Side-chain replacements in a minibinder against a Bryobacterales c-type cytochrome

The target is a c-type cytochrome from Bryobacterales, or possibly one domain of it: MRTSAIILTLAVSSYAFGAGDAAKGKDIYLKKCKSCHAEDGAGTPAMQKKYADKWKALGGKEVQAMNDAAITKAIEAVTNHKALLKTTPAAELGDIIAHIRTLKK

The starting binder has 67 residues: PDAFEEFLAIFEMYRELILDPGFTREDKEEFFSALLARYEEYRRGMTPEQVREAERMMRELYRRALG

The predicted pose of the binder on its target:
């Protein structure tokens, strides 16, 4: 009896229902992020060459250890994302982050 | 947003990269080539007027940065 209420509460809070849809995030990622980050999140050859050891693969342990709020702030802090973010509402950022989690190596 | 609006956001991002003096000419040519590839993906959802404007924008960027 007591476990049923706890399970429902955790389910509501655990997976951010509606906050991050990885399937939607993949579609958005391929349209808006793939050009620089590549399909697998490793970064295109041009970006890896330009930034070298400063480039952080999205599937790498540094990015994947960040919580969603930290990833959001990191995305917003990149000057090159400024124009793109004008057409990327918060719900879409949540979906993109859900997709980025699927890139974990 | 429609295909042209999505392209404009991508174009602004690449414009900042291509005009950044910290990148080499070779890097800027690679960025411009990637921009063209993205344009081809959006082009099908654009009106003829939007296509002309997008192509004008890309030609002007190329001339300014790589011409």
């Amino acid at each position: 009896m007591r476990t049923s209420a706890i399970i429902l509460t955790l389910a509501v809070s655990s997976y951010a229902f509606g906050a991050g849809d990885a399937a939607k995030g993949k579609d958005i990622y391929l349209k808006k992020c793939k050009s620089c980050h590549a399909e697998d999140g490793a970064g295109t050859p041009a970006m890896q060459k330009k930034y070298a050891d400063k480039w952080k693969a999205l599937g790498g342990k540094e990015v994947q250890a960040m919580n969603d709020a930290a990833i959001t702030k990191a995305i917003e802090a990149v000057t090159n994302h400024k124009a793109l973010l004008k057409t990327t509402p918060a719900a879409e950022l949540g979906d993109i982050i859900a997709h980025i989690r699927t890139l974990k190596k | 947003p429609d295909a042209f609006e999505e392209f404009l956001a991508i174009f602004e991002m690449y414009r900042e990269l291509i005009l950044d003096p910290g990148f080499t000419r070779e890097d800027k040519e690679e960025f411009f080539s990637a921009l063209l590839a993205r344009y081809e993906e959006y082009r099908r959802g654009m009106t003829p007027e939007q296509v002309r404007e997008a192509e004008r924008m890309m030609r002007e960027l190329y001339r300014r940065a790589l011409g």

The site is mostly helical, with target Lys31, Lys32, Lys49 and Lys50 alongside nonpolar Ala46, Met47, Ala83 and Leu84. The binder meets it with its first two helices and the loop between them. All structures here are modeled, so every effect on binding is a prediction and none is a measurement. Each step is compared with the working design, the best so far.

1. What does Glu12→Asp + Glu16→Lys + Leu17→Phe do in the binder's first helix? The computed effect is about neutral, and the starting design stays. Phe17 keeps leucine's contact with target Met47 and also reaches Cys36 and Asn80. However, Asp12 loses target Ala83, and Lys16 gives up a faint touch on Thr79 and Asn80. Gains and losses may cancel.

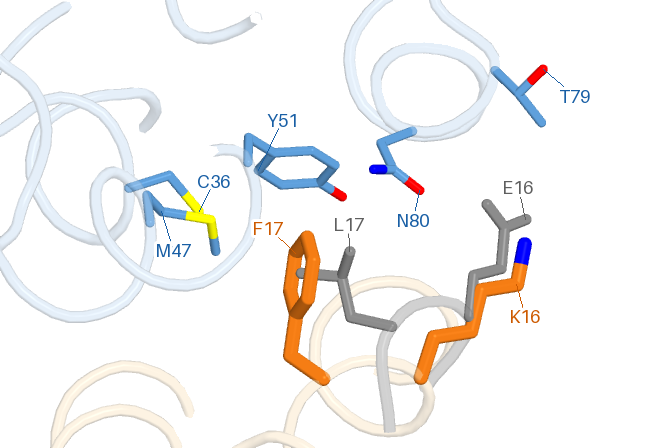
Leu17→Phe and Glu16→Lys near target Cys36, Met47, Thr79 and Asn80, with old side chains gray, new ones orange and target residues blue. Each close-up shows one of several predicted models, with close polar atoms joined by dashes; only those that persist from model to model count as bonds in the text.

2. How does Pro1→Phe + Ala9→Phe + Tyr42→Trp fare? It is computed to be unfavorable. Binder Ala9 rests on target Thr87, while Pro1 grazes Thr87 and Tyr42 grazes target Lys31. All three replacements add bulk, so crowding is plausible, but the variant cannot be placed reliably on the target.

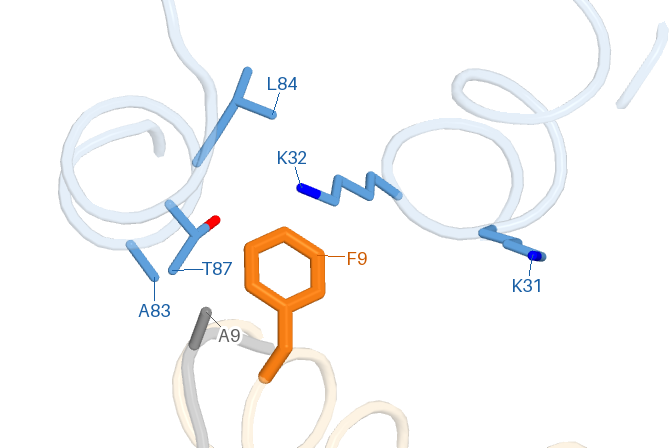
Ala9→Phe with target Ala83, Leu84 and Thr87.

3. What follows from Glu6→Asp + Phe23→His + Phe31→Leu? The combination is computed to be unfavorable, with an uncertain binding position. In the working design, Glu6 forms a salt bridge with target Lys32, loop residue Phe23 lies against target Lys50, and Phe31 in the second helix covers target Ala46 and Met47. Shortening the acid or changing either ring could be responsible.

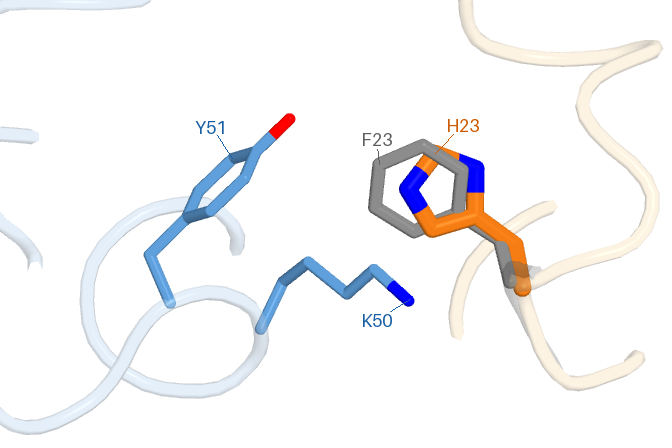
Phe23→His near target Lys50 and Tyr51, laid onto the earlier design's pose.

4. What about Ala9→Val + Glu12→Asp + Glu16→Ala? This set is computed to be unfavorable, and no dependable complex emerges. Valine adds a branch where alanine meets target Thr87, and the shorter residues at 12 and 16 may fall short of target Ala83 and Asn80. Valine and aspartate also suit helices less well than the residues they replace.

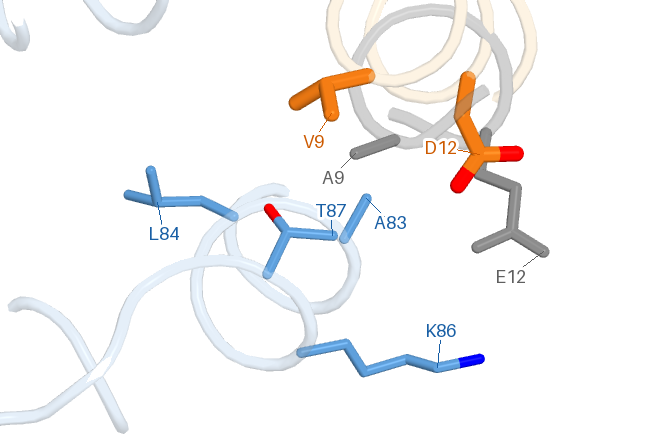
Ala9→Val and Glu12→Asp near target Ala83, Leu84 and Thr87.

5. Where does Glu5→Asp + Glu6→Lys + Phe23→Tyr lead? The result is computed to be unfavorable. Lys6 puts a positive charge where glutamate pairs with target Lys32, which suggests repulsion. Yet the variant's placement is unresolved, so the added hydroxyl near target Lys50 and the shorter acid near Thr87 cannot be excluded.

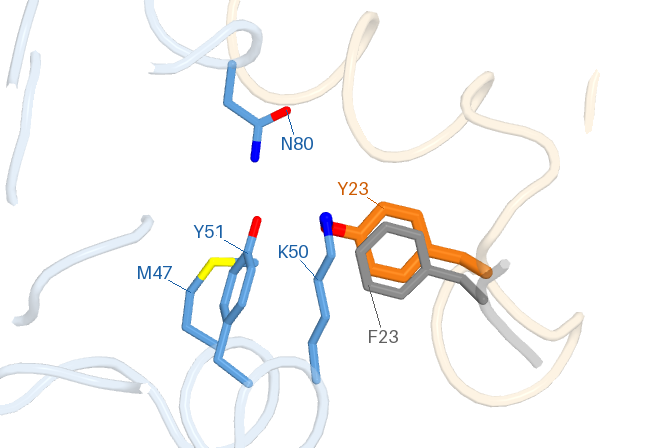
Phe23→Tyr with target Met47, Lys50, Tyr51 and Asn80.

6. What is the effect of Leu17→Gln alone? It is computed to be unfavorable. Binder Leu17 sits against target Met47, and with glutamine the model no longer settles on a position. A polar amide is presumably a poorer partner for methionine's greasy side chain.

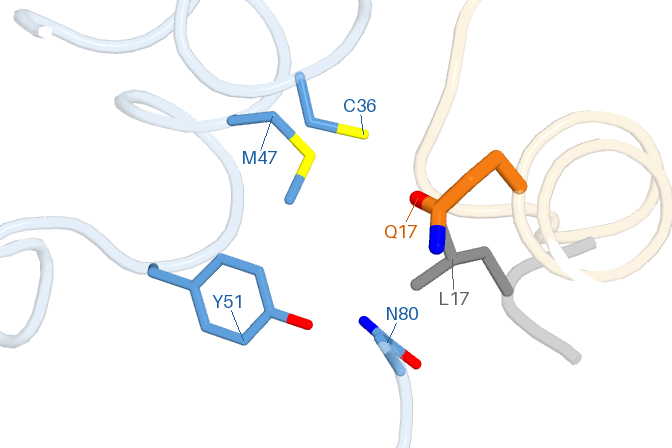
Leu17→Gln among target Cys36, Met47, Tyr51 and Asn80.

7. How does the binder respond to Glu5→Asp + Arg38→Glu + Tyr42→His? These replacements are computed to be unfavorable. Arg38, in the second helix, lies along target Lys31, which Tyr42 brushes. An acid might seem a natural partner for lysine, but packing by the longer arginine may matter more. With several changes and no trustworthy pose, that remains a guess.

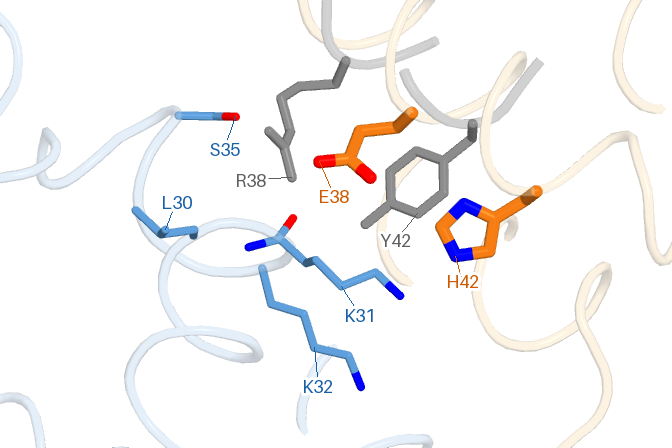
Arg38→Glu and Tyr42→His near target Leu30, Lys31, Lys32 and Ser35.

8. What does Glu6→Asp do by itself? It is computed to be roughly neutral and is not kept. Aspartate retains the charge with less reach, but the pose is too uncertain to show whether the salt bridge to target Lys32 survives. The result tentatively points to the phenylalanine replacements as the trouble in step 3.

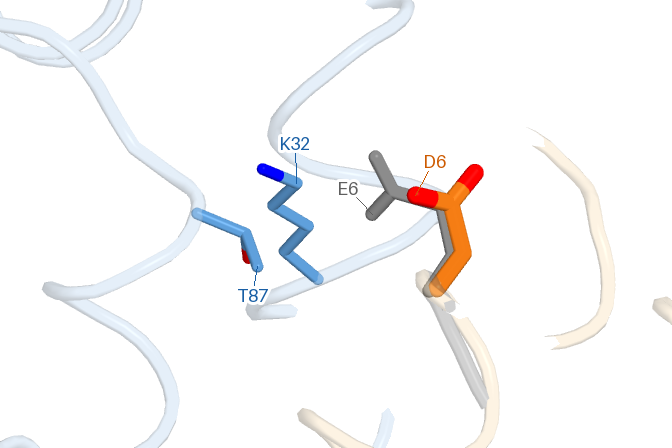
Glu6→Asp near target Lys32 and Thr87, laid onto the earlier design's pose.

9. What is the effect of Leu17→Ile alone? It is computed to be favorable, and Ile17 enters the working design. Both isomers pack against target Met47, so the contacts do not explain the gain. Isoleucine branches closer to the backbone and may fit this surface better while remaining nonpolar.

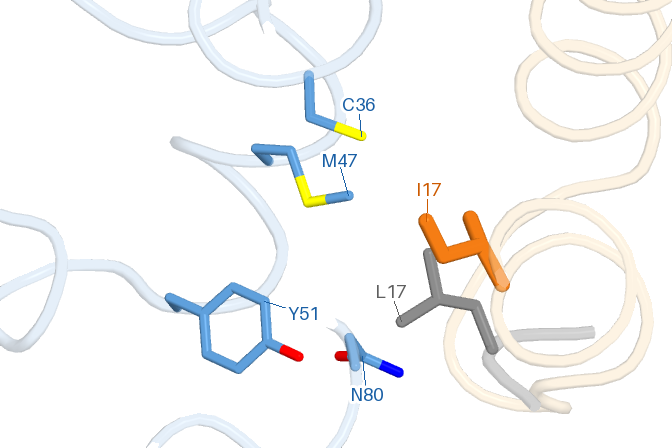
Leu17→Ile among target Cys36, Met47, Tyr51 and Asn80.

10. How does Glu5→Ala + Ile17→Phe + Phe23→Leu compare? It is computed to be strongly unfavorable and yields no credible docking. In the working design, Phe23 now spans target Ala46, Met47 and Lys50, and Ile17 shares Met47, so two neighbors on one patch change shape together. Phe17 was tolerated in step 1, though in different company and measured against leucine.

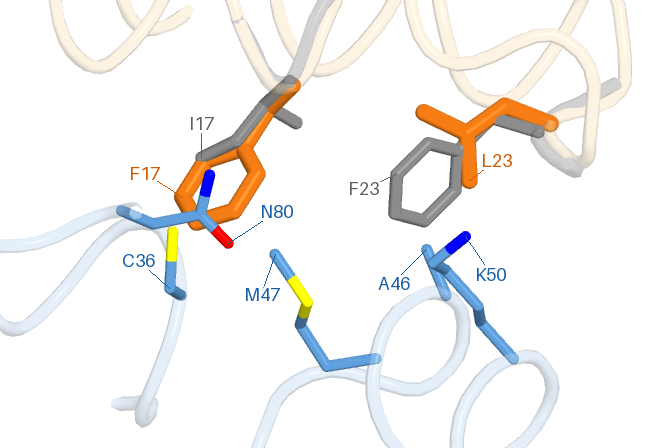
Ile17→Phe and Phe23→Leu near target Ala46, Met47 and Lys50, laid onto the earlier design's pose.

11. What comes of Glu12→His + Ile17→Lys + Tyr42→Phe? The outcome is computed to be strongly unfavorable, and the arrangement of the chains is unclear. A charge in place of isoleucine against target Met47 is a likely cost, in keeping with step 6. The changes beside target Ala83 and Lys31 may also contribute.

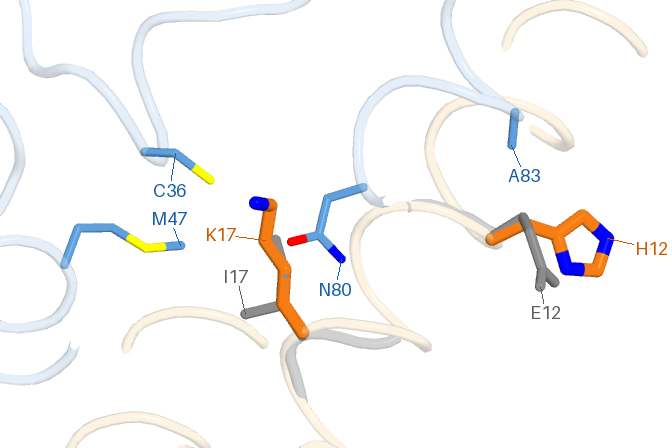
Ile17→Lys and Glu12→His near target Met47, Asn80 and Ala83, laid onto the earlier design's pose.

12. What happens with Phe23→Leu + Asp27→Glu + Thr47→Ser? Together they are computed to be strongly unfavorable, without a reliable pose. Binder Thr47 has no lasting target contact, and Glu27 keeps the charge that pairs with target Lys49. Leu23, shared with step 10, is the leading suspect, since it may cover target Ala46, Met47 and Lys50 less well than a flat ring.

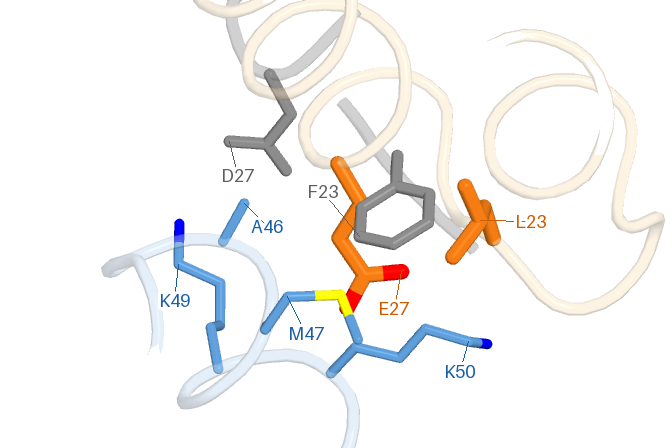
Phe23→Leu and Asp27→Glu with target Ala46, Met47, Lys49 and Lys50.

13. What happens with Tyr14→His + Asp27→Glu + Arg64→Glu? This set is computed to be strongly favorable, and all three are carried forward. Like tyrosine, His14 packs on and hydrogen-bonds to target Ser35. Glu27 keeps the contact with target Ala46 and the salt bridge to Lys49, while position 64, in the third helix, stays off the interface. Binder Glu6 now also lies near the like-charged target Glu92. These contacts leave the gain unexplained, although a more negative binder may suit the lysine-rich site.

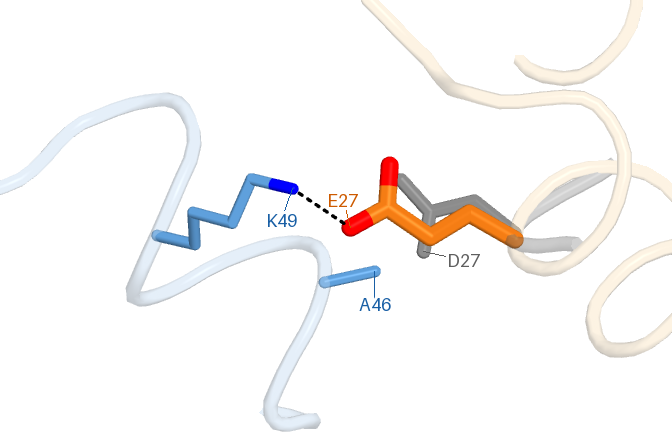
Asp27→Glu beside target Ala46 and Lys49.

14. How does Glu6→His + Ile10→Tyr + Val51→Arg turn out? The computed effect is close to neutral, so the working design stands. His6 loses the salt bridge to target Lys32 but also removes a negative charge near Glu92. Tyr10 packs on target Lys32, which isoleucine only skims, and binder Arg38 gains hydrogen bonds to the target backbone at Leu30 and Lys31. Arg51 makes no steady contact. The new interactions may offset the lost bridge.

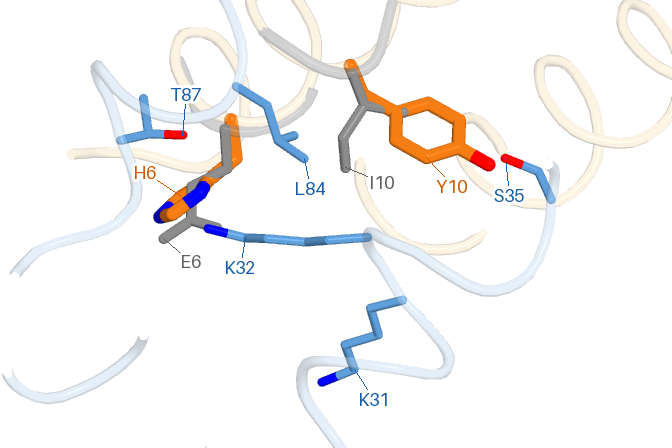
Ile10→Tyr and Glu6→His near target Lys31, Lys32, Leu84 and Thr87.

15. What does Asp2→Thr + Leu36→Glu + Glu41→Asp bring? It is computed to be favorable and becomes the working design. Asp41 packs against target Lys31, which glutamate hardly reaches, while binder positions 2 and 36 remain out of contact. Elsewhere, Glu6 gains a hydrogen bond to target Thr87, Ala34 meets target Ser35, and Tyr42 settles on target Lys31. The binder seems to sit more snugly, though no single replacement can be credited.

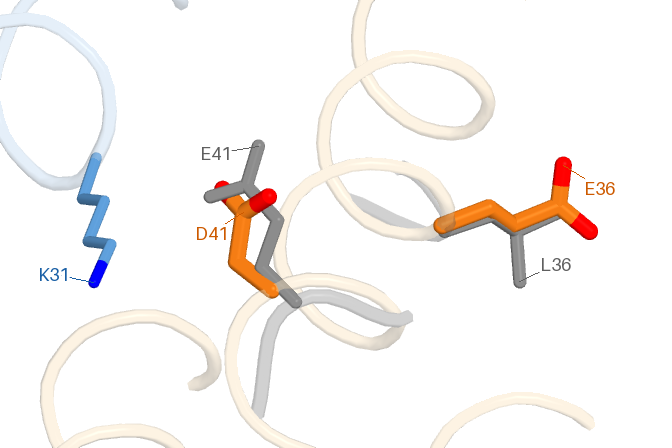
Glu41→Asp and Leu36→Glu, shown with target Lys31.

16. What does Ile17→Ser do by itself? It is computed to be unfavorable. Isoleucine by now packs on target Met47 and Asn80, whereas serine just grazes Met47. Binder Glu16 also loses a hydrogen bond to target Asn80, and Ala34 leaves target Ser35. Nonpolar bulk at 17 appears to support the surrounding contacts.

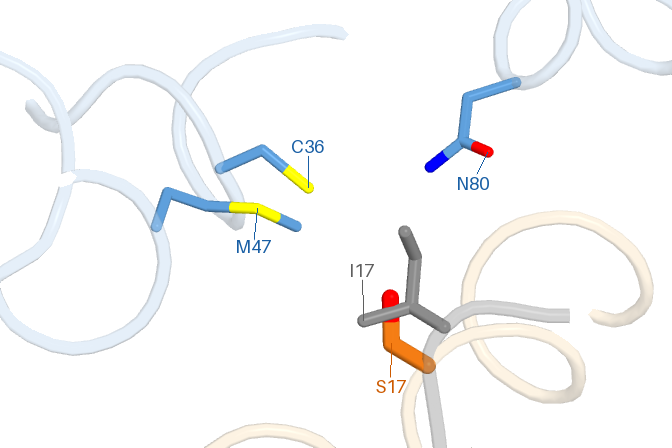
Ile17→Ser near target Cys36, Met47 and Asn80.

17. How does Glu12→Gln + Ile17→Leu + Gly22→Ile fare? The combination is computed to be unfavorable. Gln12 still meets target Ala83 and Ile22 packs on target Lys50, but Leu17 keeps only Asn80, losing Met47, and binder Ala34 slips off target Ser35. This agrees with the preference for isoleucine in step 9, though replacing a flexible loop glycine could also cost something.

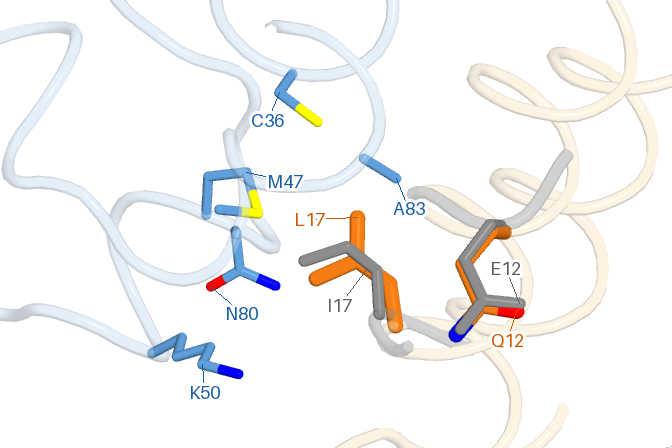
Ile17→Leu and Glu12→Gln with target Met47, Asn80 and Ala83.

18. What is the effect of Thr24→Ile in the binder's loop? It is computed to make little difference and is not adopted. Either side chain only brushes target Lys49, so the extra nonpolar surface seems to find little to cover.

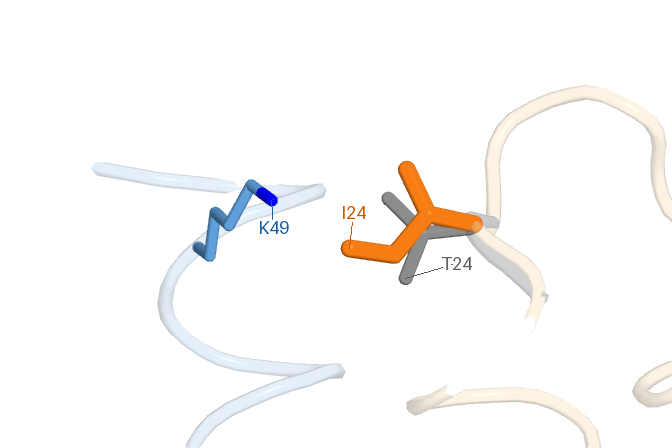
Thr24→Ile beside target Lys49.

19. What follows from Glu6→Arg + Asp20→Tyr + Phe31→Leu? This set is computed to be strongly unfavorable. Arg6 gains a salt bridge to target Glu92 and hydrogen-bonds to the Thr87 backbone, but it brings a like charge up to Lys32. Tyr20 trades a salt bridge with target Lys50 for simple packing. Leu31 loses target Met47 and scarcely reaches Ala46, while binder Glu27 and Ala34 lose their packing on target Ala46 and Ser35. The losses probably add up.

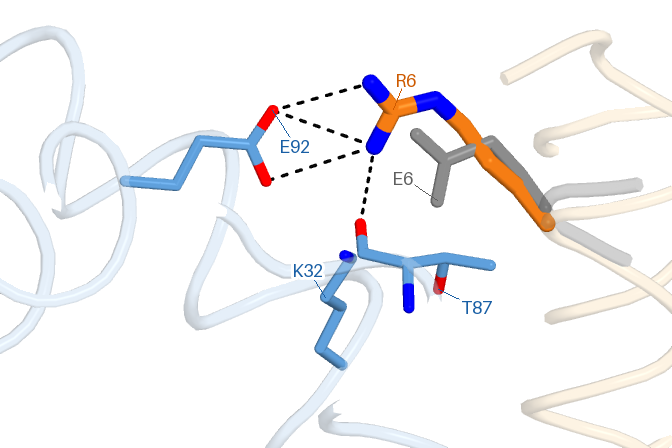
Glu6→Arg with target Lys32, Thr87 and Glu92.

The best design overall comes from step 15. It carries Asp2→Thr + Tyr14→His + Leu17→Ile + Asp27→Glu + Leu36→Glu + Glu41→Asp + Arg64→Glu, has a confidently modeled interface, and is computed to be far more favorable than the start: PTAFEEFLAIFEMHREIILDPGFTREEKEEFFSALEARYEDYRRGMTPEQVREAERMMRELYREALG

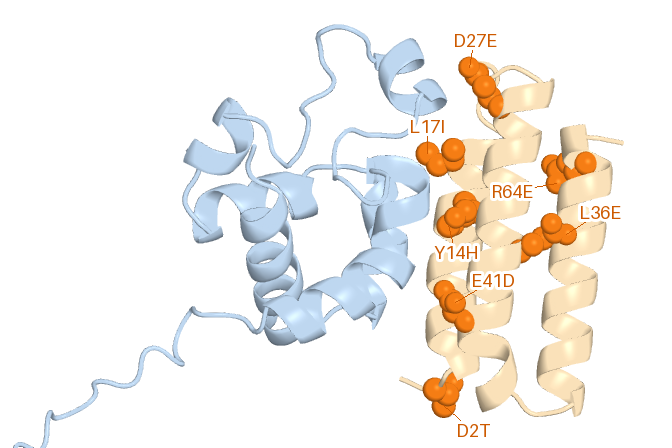
The final complex, with the target pale blue, the binder pale orange and side chains that differ from the start as orange spheres.

For this target, the predictions favor a nonpolar cluster around Met47 and Ala46, supplied by binder Ile17, Phe23 and Phe31. The evidence is clearest at 17, where isoleucine does better than leucine, and glutamine and serine each do worse than the nonpolar residue they replace. The two phenylalanines are changed only in combinations, but every such variant loses ground.

Around this cluster, the predictions favor acids at binder positions 6, 20 and 27, facing target Lys32, Lys50 and Lys49. Binder His14 and Glu16 supply hydrogen bonds to target Ser35 and Asn80, small Ala9 fits against target Thr87, and Arg38, Asp41 and Tyr42 gather around target Lys31. The models argue against a polar residue at 17 and, less directly, against losing the rings at 23 and 31, enlarging position 9, or placing a positive charge at 6.